Researcher: What surface does the binder cover?

Modeller: A mostly helical patch on a DUF4274 domain-containing protein from Clostridium, where acidic side chains lie among aromatic and other nonpolar ones. Every structure and binding effect discussed here is computed, and none is an experimental measurement.

Researcher: The target sequence is: MDDNYQWIRELLYDDISKLEEKINKINDPIALHIIACKYNWDDGFNIPKLIIENKNCDLGTASMIFYDADGYAFLNGNNEDESANLKEWFSFLSYLYGKIFNGEFVSKSIQYTPELTKVQIYKLKKVNPSIPGILLNGVVGIKVNEVGFGCN

The starting design, a 71-residue minibinder, is: MARPSMRQLRPLAEEFLDEAAESEPDDPDIFDNGRRRLIEEMNARGDPISDFLAYILILFALREYLQERDA

The predicted pose of the binder on its target:
């Protein structure tokens, strides 16, 4: 990690409630991206929601969060099970998808490329032609690929 | 220690579901067997996951398995 971002390591090791308090105060899109990249999804959807609601959250970060939360399952129509176990997940993905669809991310400087095959992209487009192209082909931007963080 | 995302854990969930289905294809407990294996593996790695997250991941693996079987 760049020395300018070493403080994120300490923040990520803190109690989850302290992280929740600090997300709203972060103004740096790259910091938000690194936090999202290192996030432990066993901790639920509250921190990811705070990240995407931060006005400085980048479109590339939003796309990464979408796929890290298994947005492929959302796009592939696996959403018809109405069990309570899936409601929180579906609510989060629907909310994030809507923000991306409606162009709500002003910051658009961070690169993210979904791990989708051409066959997967073709099938998704066939079922739902309205999927934003950036969720299929990726977001052009700078690579946040600092040593030791694995943000790919 | 990097924490895997749901996307990164899905292939592991698929592996254990496929393993359960292959061993006992007519077993009504394929879902539960796959979920147990995922939890056991993550415990063995020192990176335990919640019952909630394991449930979601194995459910996605099961849906993919059924779609591929019926395709």
């Amino acid at each position: 990690m760049d020395d300018n971002y070493q403080w994120i390591r300490e923040l990520l090791y803190d109690d989850i409630s302290k992280l929740e308090e600090k997300i709203n105060k972060i103004n740096d899109p790259i910091a938000l991206h690194i936090i999202a990249c290192k996030y432990n999804w066993d901790d639920g959807f509250n921190i990811p929601k705070l990240i995407i609601e931060n006005k400085n959250c980048d479109l590339g970060t939003a796309s990464m969060i979408f796929y890290d939360a298994d947005g492929y399952a959302f796009l592939n129509g696996n959403n018809e099970d109405e069990s309570a176990n899936l409601k929180e997940w579906f609510s989060f993905l629907s909310y994030l998808y809507g923000k991306i669809f409606n162009g709500e991310f002003v910051s658009k400087s961070i690169q993210y490329t979904p791990e989708l095959t051409k066959v997967q992209i073709y099938k998704l487009k066939k079922v739902n032609p309205s999927i934003p192209g950036i969720l299929l082909n990726g977001v052009v931007g700078i690579k946040v690929n600092e040593v030791g963080f694995g943000c790919n | 220690m990097a924490r895997p995302s749901m996307r990164q854990l899905r292939p592991l969930a698929e592996e254990f579901l496929d393993e359960a289905a292959e061993s006992e294809p007519d077993d009504p407990d394929i879902f539960d067997n796959g979920r147990r294996r995922l939890i056991e593996e993550m415990n063995a790695r020192g990176d335990p996951i919640s019952d909630f997250l394991a449930y979601i991941l194995i459910l996605f693996a099961l849906r993919e398995y059924l779609q591929e079987r019926d395709a």

Each design is compared with the best so far, the reference. How do S5->T in the binder's opening loop, M6->I in helix 1 and Y55->R in helix 3 fare together?

Modeller: The design ranks lower. In the reference, S5 rests against target D68, M6 sits among target W41, F45, A69 and W89, and Y55 grazes target N85. Branched isoleucine may fit that nonpolar cluster less well than flexible methionine, but the model cannot place this binder reliably, and the three effects are not separable.

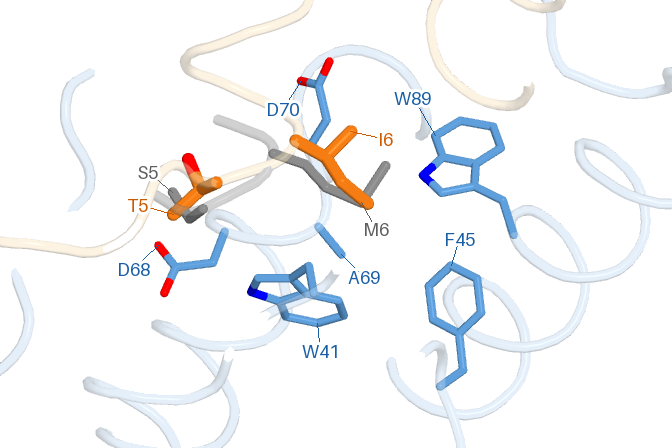
M6->I and S5->T near target W41, F45 and D68, with old side chains gray, new ones orange and target residues blue. Dashes in these pictures mark polar contacts in a single prediction; a bond that most other predictions lack is treated as absent in the text.

Researcher: What about M6->K with the loop mutations P4->A and I49->A?

Modeller: That combination is predicted to be damaging, and its binding position is uncertain. P4 has no lasting contact and I49 only brushes target D42. Suspicion therefore falls on lysine bringing a charge into the aromatic surroundings of M6, though that is an inference.

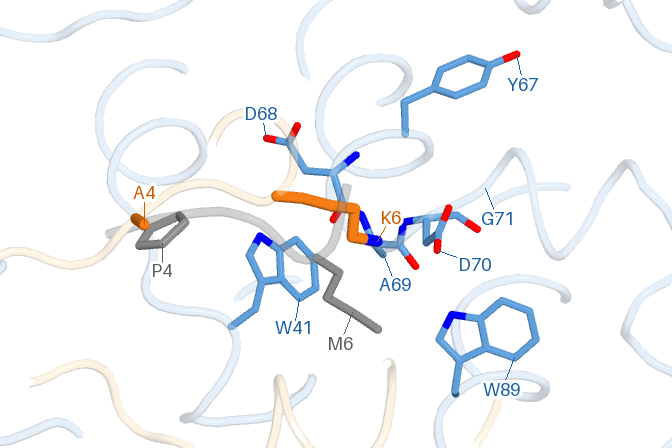
M6->K and P4->A laid onto the reference pose, near target W41, D68 and W89.

Researcher: And R10->G in helix 1 with L53->K in helix 3?

Modeller: It scores below the reference, with no dependable docking. Glycine cannot make the salt bridge from R10 to target D70, and it tends to loosen helices. Lysine might seem a good partner for target D42, which L53 lies against, but any benefit fails to rescue the pair.

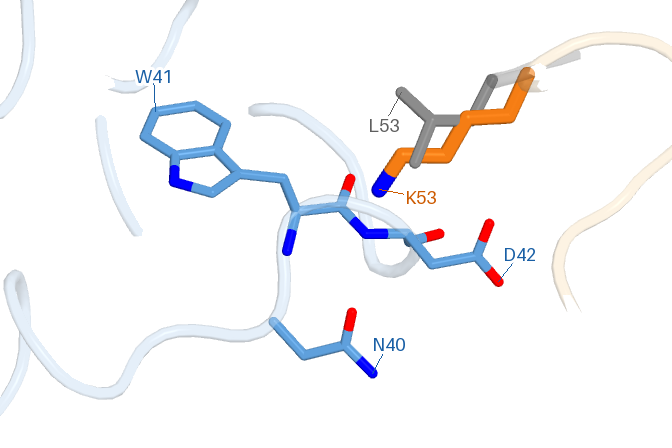
L53->K laid onto the reference pose, beside target N40, W41 and D42.

Researcher: Suppose helix 1 takes R7->I and R10->E, alongside L53->F.

Modeller: By the model, that is less likely to bind. R7 normally packs against target Y67 and D68 and forms salt bridges with target D68 and E115. Isoleucine removes that charge, glutamate may repel target D70, and phenylalanine adds bulk by target D42. No reliable complex emerges to show which matters most.

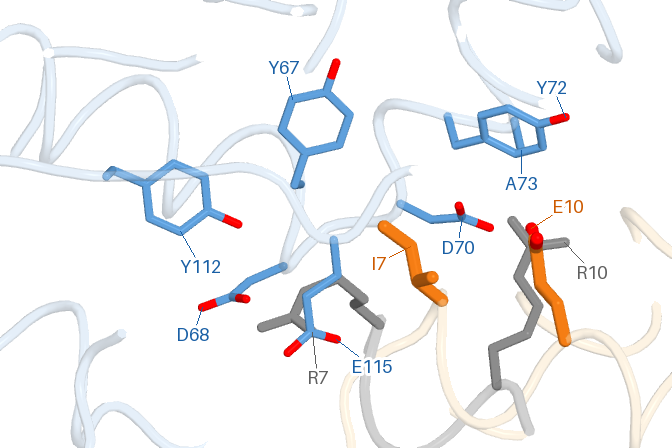
R7->I and R10->E near target Y67, D68, D70 and E115.

Researcher: How about R7->Y and R10->E, with L59->F in helix 3?

Modeller: This also ranks lower, without a trustworthy placement. Both arginines again lose their positive charge beside target acids, a plausible cost that tyrosine cannot make up. The effect of enlarging L59, which leans on target L86, is unresolved.

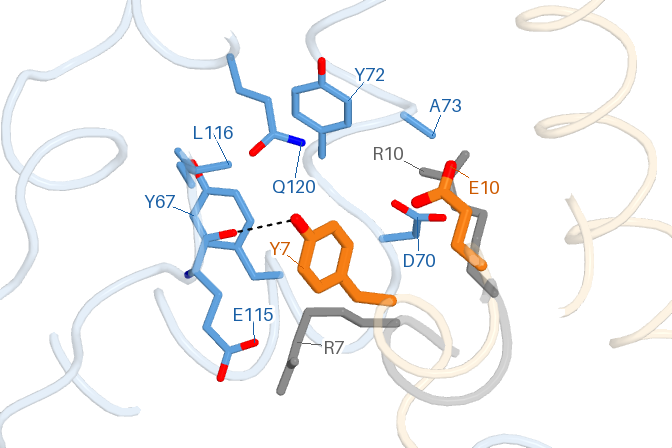
R7->Y and R10->E near target Y67, D70 and E115.

Researcher: What does R10->Y do alone?

Modeller: It is predicted to be damaging, and the model no longer settles on a binding position. This isolates position 10 and suggests that its salt bridge to target D70 matters, consistent with the designs carrying glycine or glutamate there.

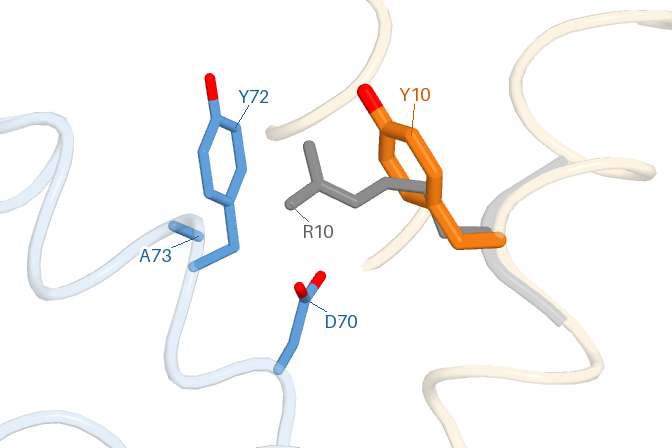
R10->Y laid onto the reference pose, beside target D70, Y72 and A73.

Researcher: And Y55->R alone?

Modeller: The design scores below the reference, which remains the starting sequence. Y55 only skims target N85, yet replacing it leaves the docking uncertain. The contacts do not explain this.

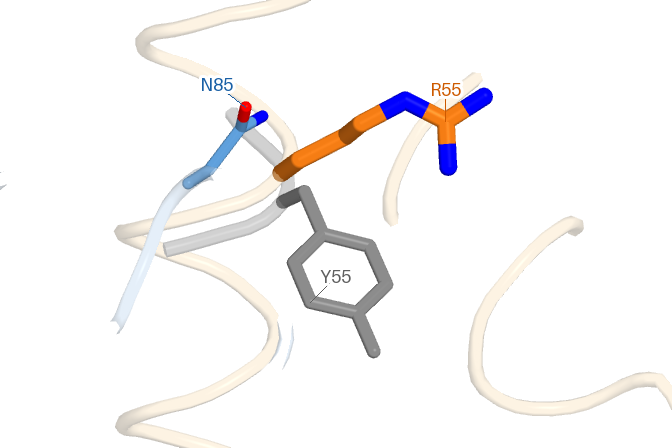
Y55->R beside target N85.

Researcher: What happens with M1->R and P4->L in the opening loop?

Modeller: The design ranks higher and becomes the reference. M1 merely grazes target Y13, whereas R1 packs against and hydrogen-bonds to target N40 and forms a salt bridge with target D43. L4 also meets target N40 and makes a backbone-to-backbone hydrogen bond with target W41, perhaps because leucine has the amide hydrogen that proline lacks. Nearby, the A2 backbone gains a hydrogen bond to target N40, and R3 shifts from that residue to target C37 and K38. The loop looks better engaged, though neither mutation earns sole credit.

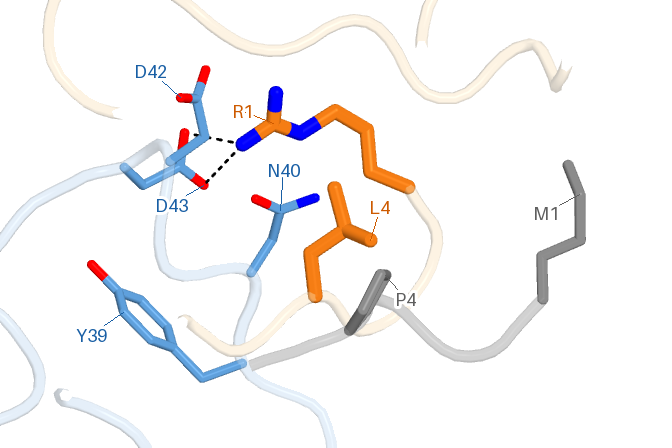
M1->R and P4->L near target N40 and D43, with the old binder laid onto the new pose.

Researcher: What of three loop mutations, S5->T, P25->S and S50->T?

Modeller: Together they are predicted to be advantageous, and all carry forward. T5 keeps the contact with target D68 and adds target W41. T50 retains serine's backbone and side-chain hydrogen bonds to target D42 and now packs against it too. Threonine offers the same hydroxyl plus a methyl group, which may fill space at both sites. Binder F52 also trades target N85 for D42 and G44. Position 25 has no consistent contact either way, and the individual contributions are unknown.

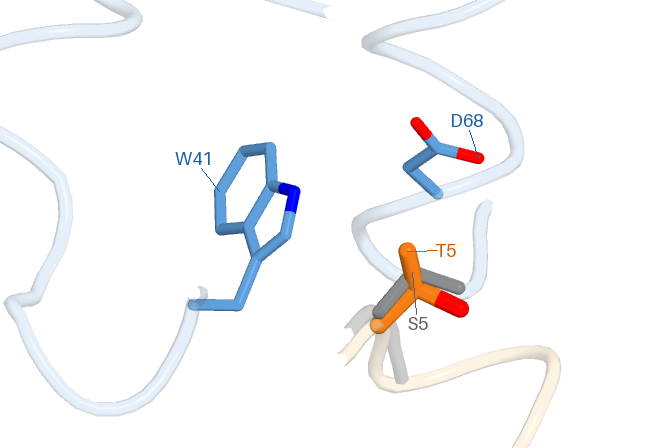
S5->T beside target W41 and D68.

Researcher: How do A2->L and L4->H in the opening loop fare, with E64->D in helix 3?

Modeller: They rank far lower, and the binder cannot be positioned with confidence. In the reference, A2 and L4 hold the loop against target N40 and W41, while E64 has no regular partner. Disturbing the loop is the likelier cause, through either mutation or both.

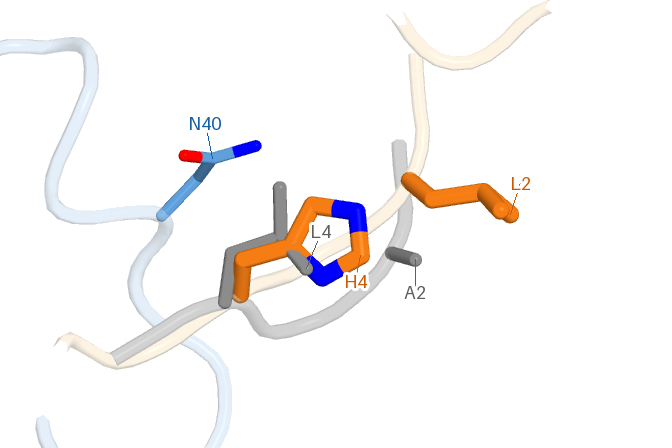
L4->H and A2->L near target N40.

Researcher: Consider F52->Y, I56->V and R63->Q, all in helix 3.

Modeller: That design is much less likely to bind, by the model. Y52 hydrogen-bonds to the backbone of target N85 but gives up phenylalanine's packing against target D42, G44 and F45. The smaller V56 keeps target L86 and loses target F45. Q63 drops arginine's hydrogen bond to the backbone of target N78, leaving only glancing contacts. The new polar bond seems a poor exchange for so much packing.

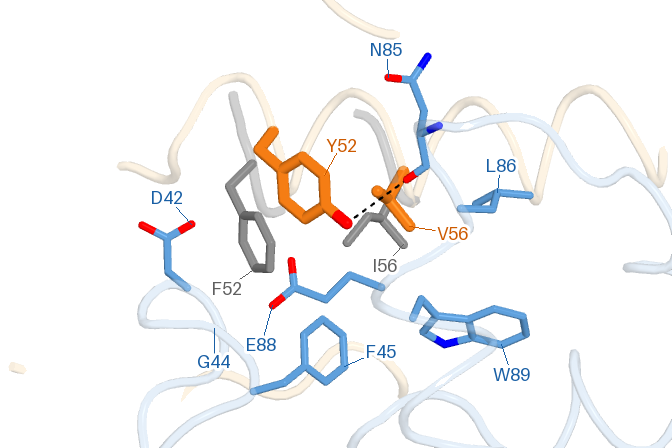
F52->Y and I56->V near target F45, N85 and L86.

Researcher: What about L4->M by itself?

Modeller: It scores far below the reference, with no convincing bound arrangement. Methionine is nonpolar and could make the same backbone bond to target W41, so those properties appear insufficient. Leucine's branched shape may be what suits the packing against target N40.

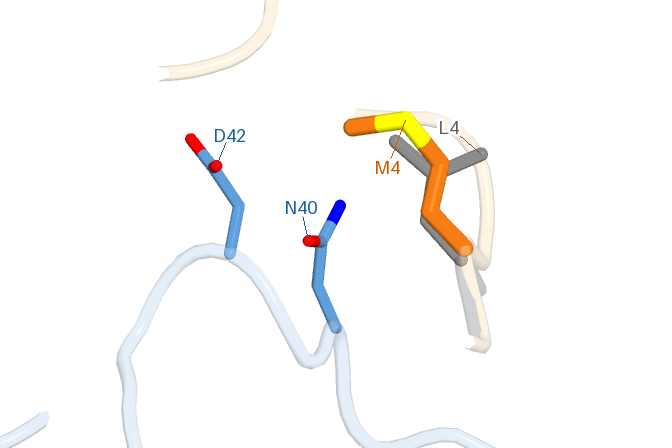
L4->M near target N40 and D42.

Researcher: And L59->G in helix 3?

Modeller: This ranks higher and is the new reference. Leucine's packing against target L86 dwindles to a faint touch, while binder L53 gains a backbone hydrogen bond to target D42. Glycine usually destabilizes a helix, but removing the side chain may let this one settle differently on the target.

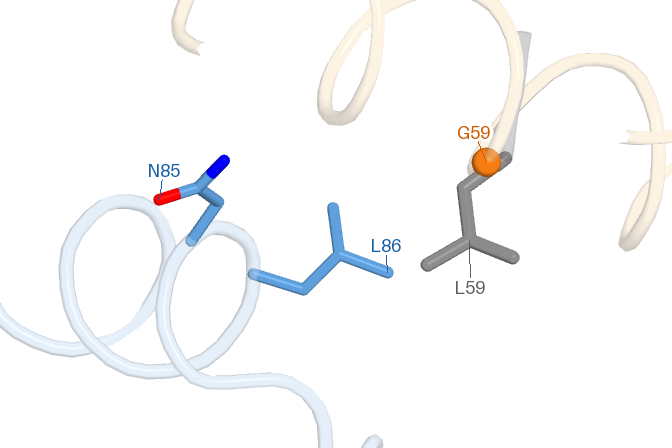
L59->G beside target N85 and L86.

Researcher: Further along that helix, what does Q67->R do?

Modeller: It is predicted to be tolerated, ranking about the same, and is not kept. A light touch on target N78 becomes one on target N76, with no salt bridge. Binder I56 loses contact with target N85, and R63 its bond to the backbone of target N78, at little apparent cost.

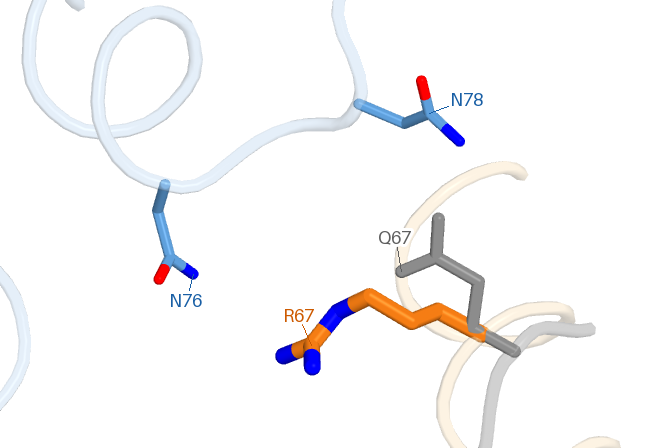
Q67->R near target N76 and N78.

Researcher: Back in the opening loop, how does A2->Y fare?

Modeller: The design ranks far lower. The backbone hydrogen bond to target N40 survives, so the contacts leave the drop unexplained. A bulky ring might alter the loop's preferred shape, but that is conjecture.

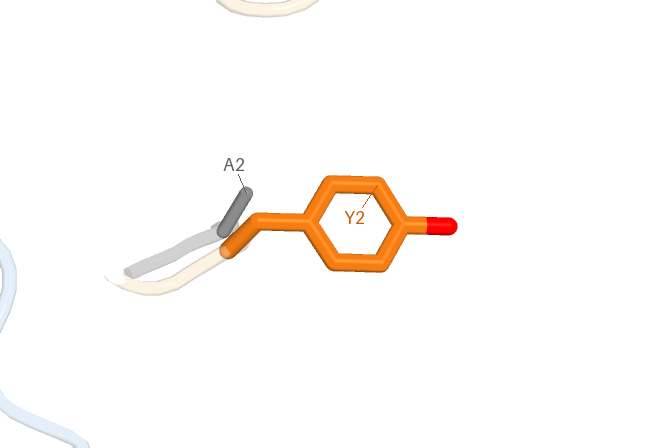
A2->Y, with no target residue close enough to be drawn.

Researcher: What about F60->L in helix 3?

Modeller: By the model it is more likely to bind, and it carries forward. F60 rests on target L86 and W89, while L60 keeps both and also reaches target D70 and A73. The smaller side chain may seat better here. Binder R63 exchanges its bond to the backbone of target N78 for a salt bridge with target E82, which may also help, although I56 loses target N85.

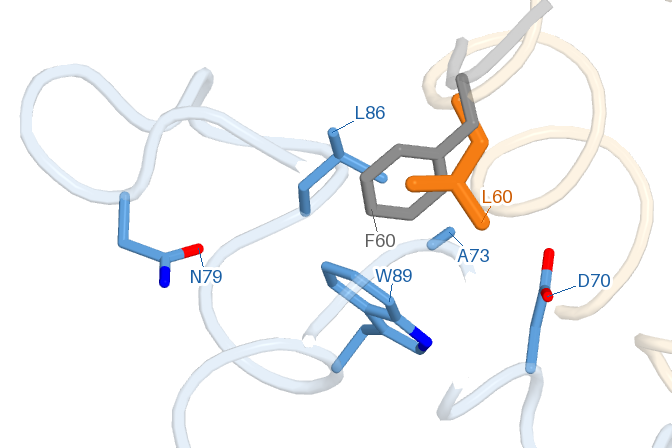
F60->L among target D70, A73, L86 and W89.

Researcher: And A2->P in the opening loop?

Modeller: It scores about level with the reference, so alanine stays. The backbone hydrogen bond to target N40 persists, suggesting that the loop accommodates proline's compact ring more readily than tyrosine's large one.

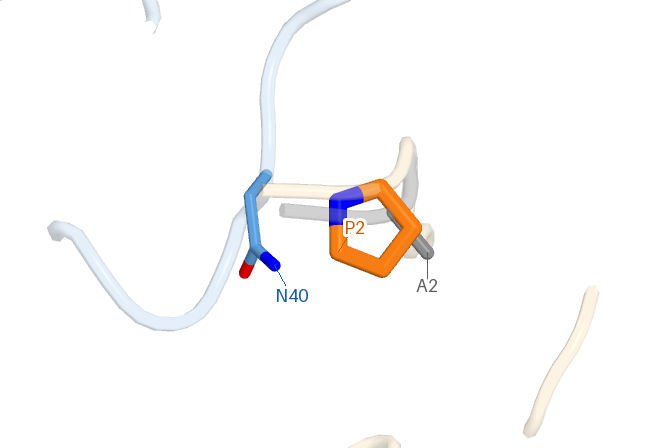
A2->P beside target N40.

Researcher: What happens when L4->A joins I56->R and R63->L in helix 3?

Modeller: The set is predicted to be severely damaging, and no secure placement remains. Alanine trims the side chain lying against target N40. Arginine puts a charge where I56 meets target F45 and W89. Leucine cannot reproduce the bonds from R63 to target E82 and the backbone of target A73. Any of these could contribute.

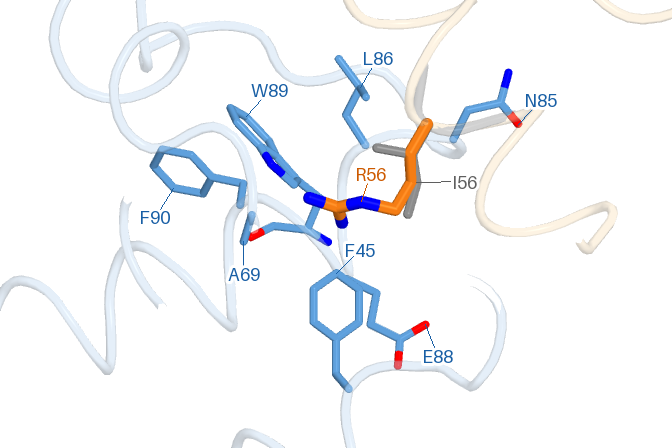
I56->R laid onto the reference pose, near target F45, L86 and W89.

Researcher: Which design is best overall?

Modeller: The one carrying M1->R, P4->L, S5->T, P25->S, S50->T, L59->G and F60->L. It ranks far higher than the start, and its interface is predicted with confidence.

Its sequence is: RARLTMRQLRPLAEEFLDEAAESESDDPDIFDNGRRRLIEEMNARGDPITDFLAYILIGLALREYLQERDA

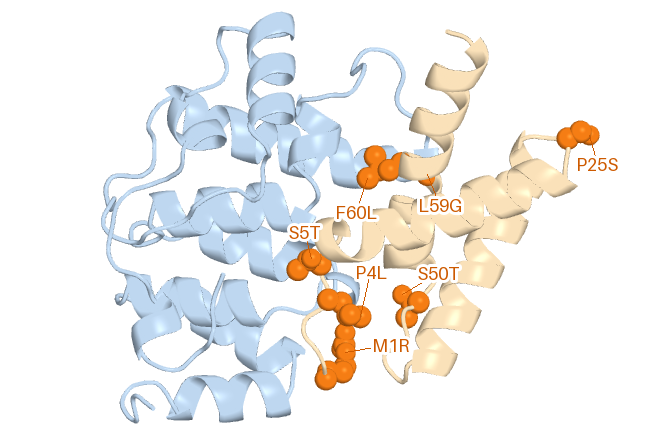
The whole final complex, with the target pale blue, the binder pale orange and side chains that differ from the start as orange spheres.

Researcher: So what does this target want from a binder?

Modeller: The predictions favor arginines facing its acids: R1 at target D43, R3 and R7 at target D68, R7 also at target E115, R10 at target D70 and R63 at target E82. Of these, only R10 is tested alone.

They also favor an opening loop lying along target N40 and W41, with compact alanine or proline at binder position 2 and leucine at 4. Threonine suits binder positions 5 and 50, beside target D68 and D42 respectively, though the evidence is joint. The nonpolar surface around target W41, F45, L86 and W89 is covered by binder M6, F52, L53, I56 and L60. Fit seems to count for more than bulk, since leucine outranks phenylalanine at 60 and glycine outranks leucine at 59.

On the binder, the predictions argue against methionine at 4, tyrosine at 2 or 10 and arginine at 55. Less directly, from combined mutations, they discourage charges at 6 or 56, an acid at 10, and trading the packing at 52 and 56 for a polar contact.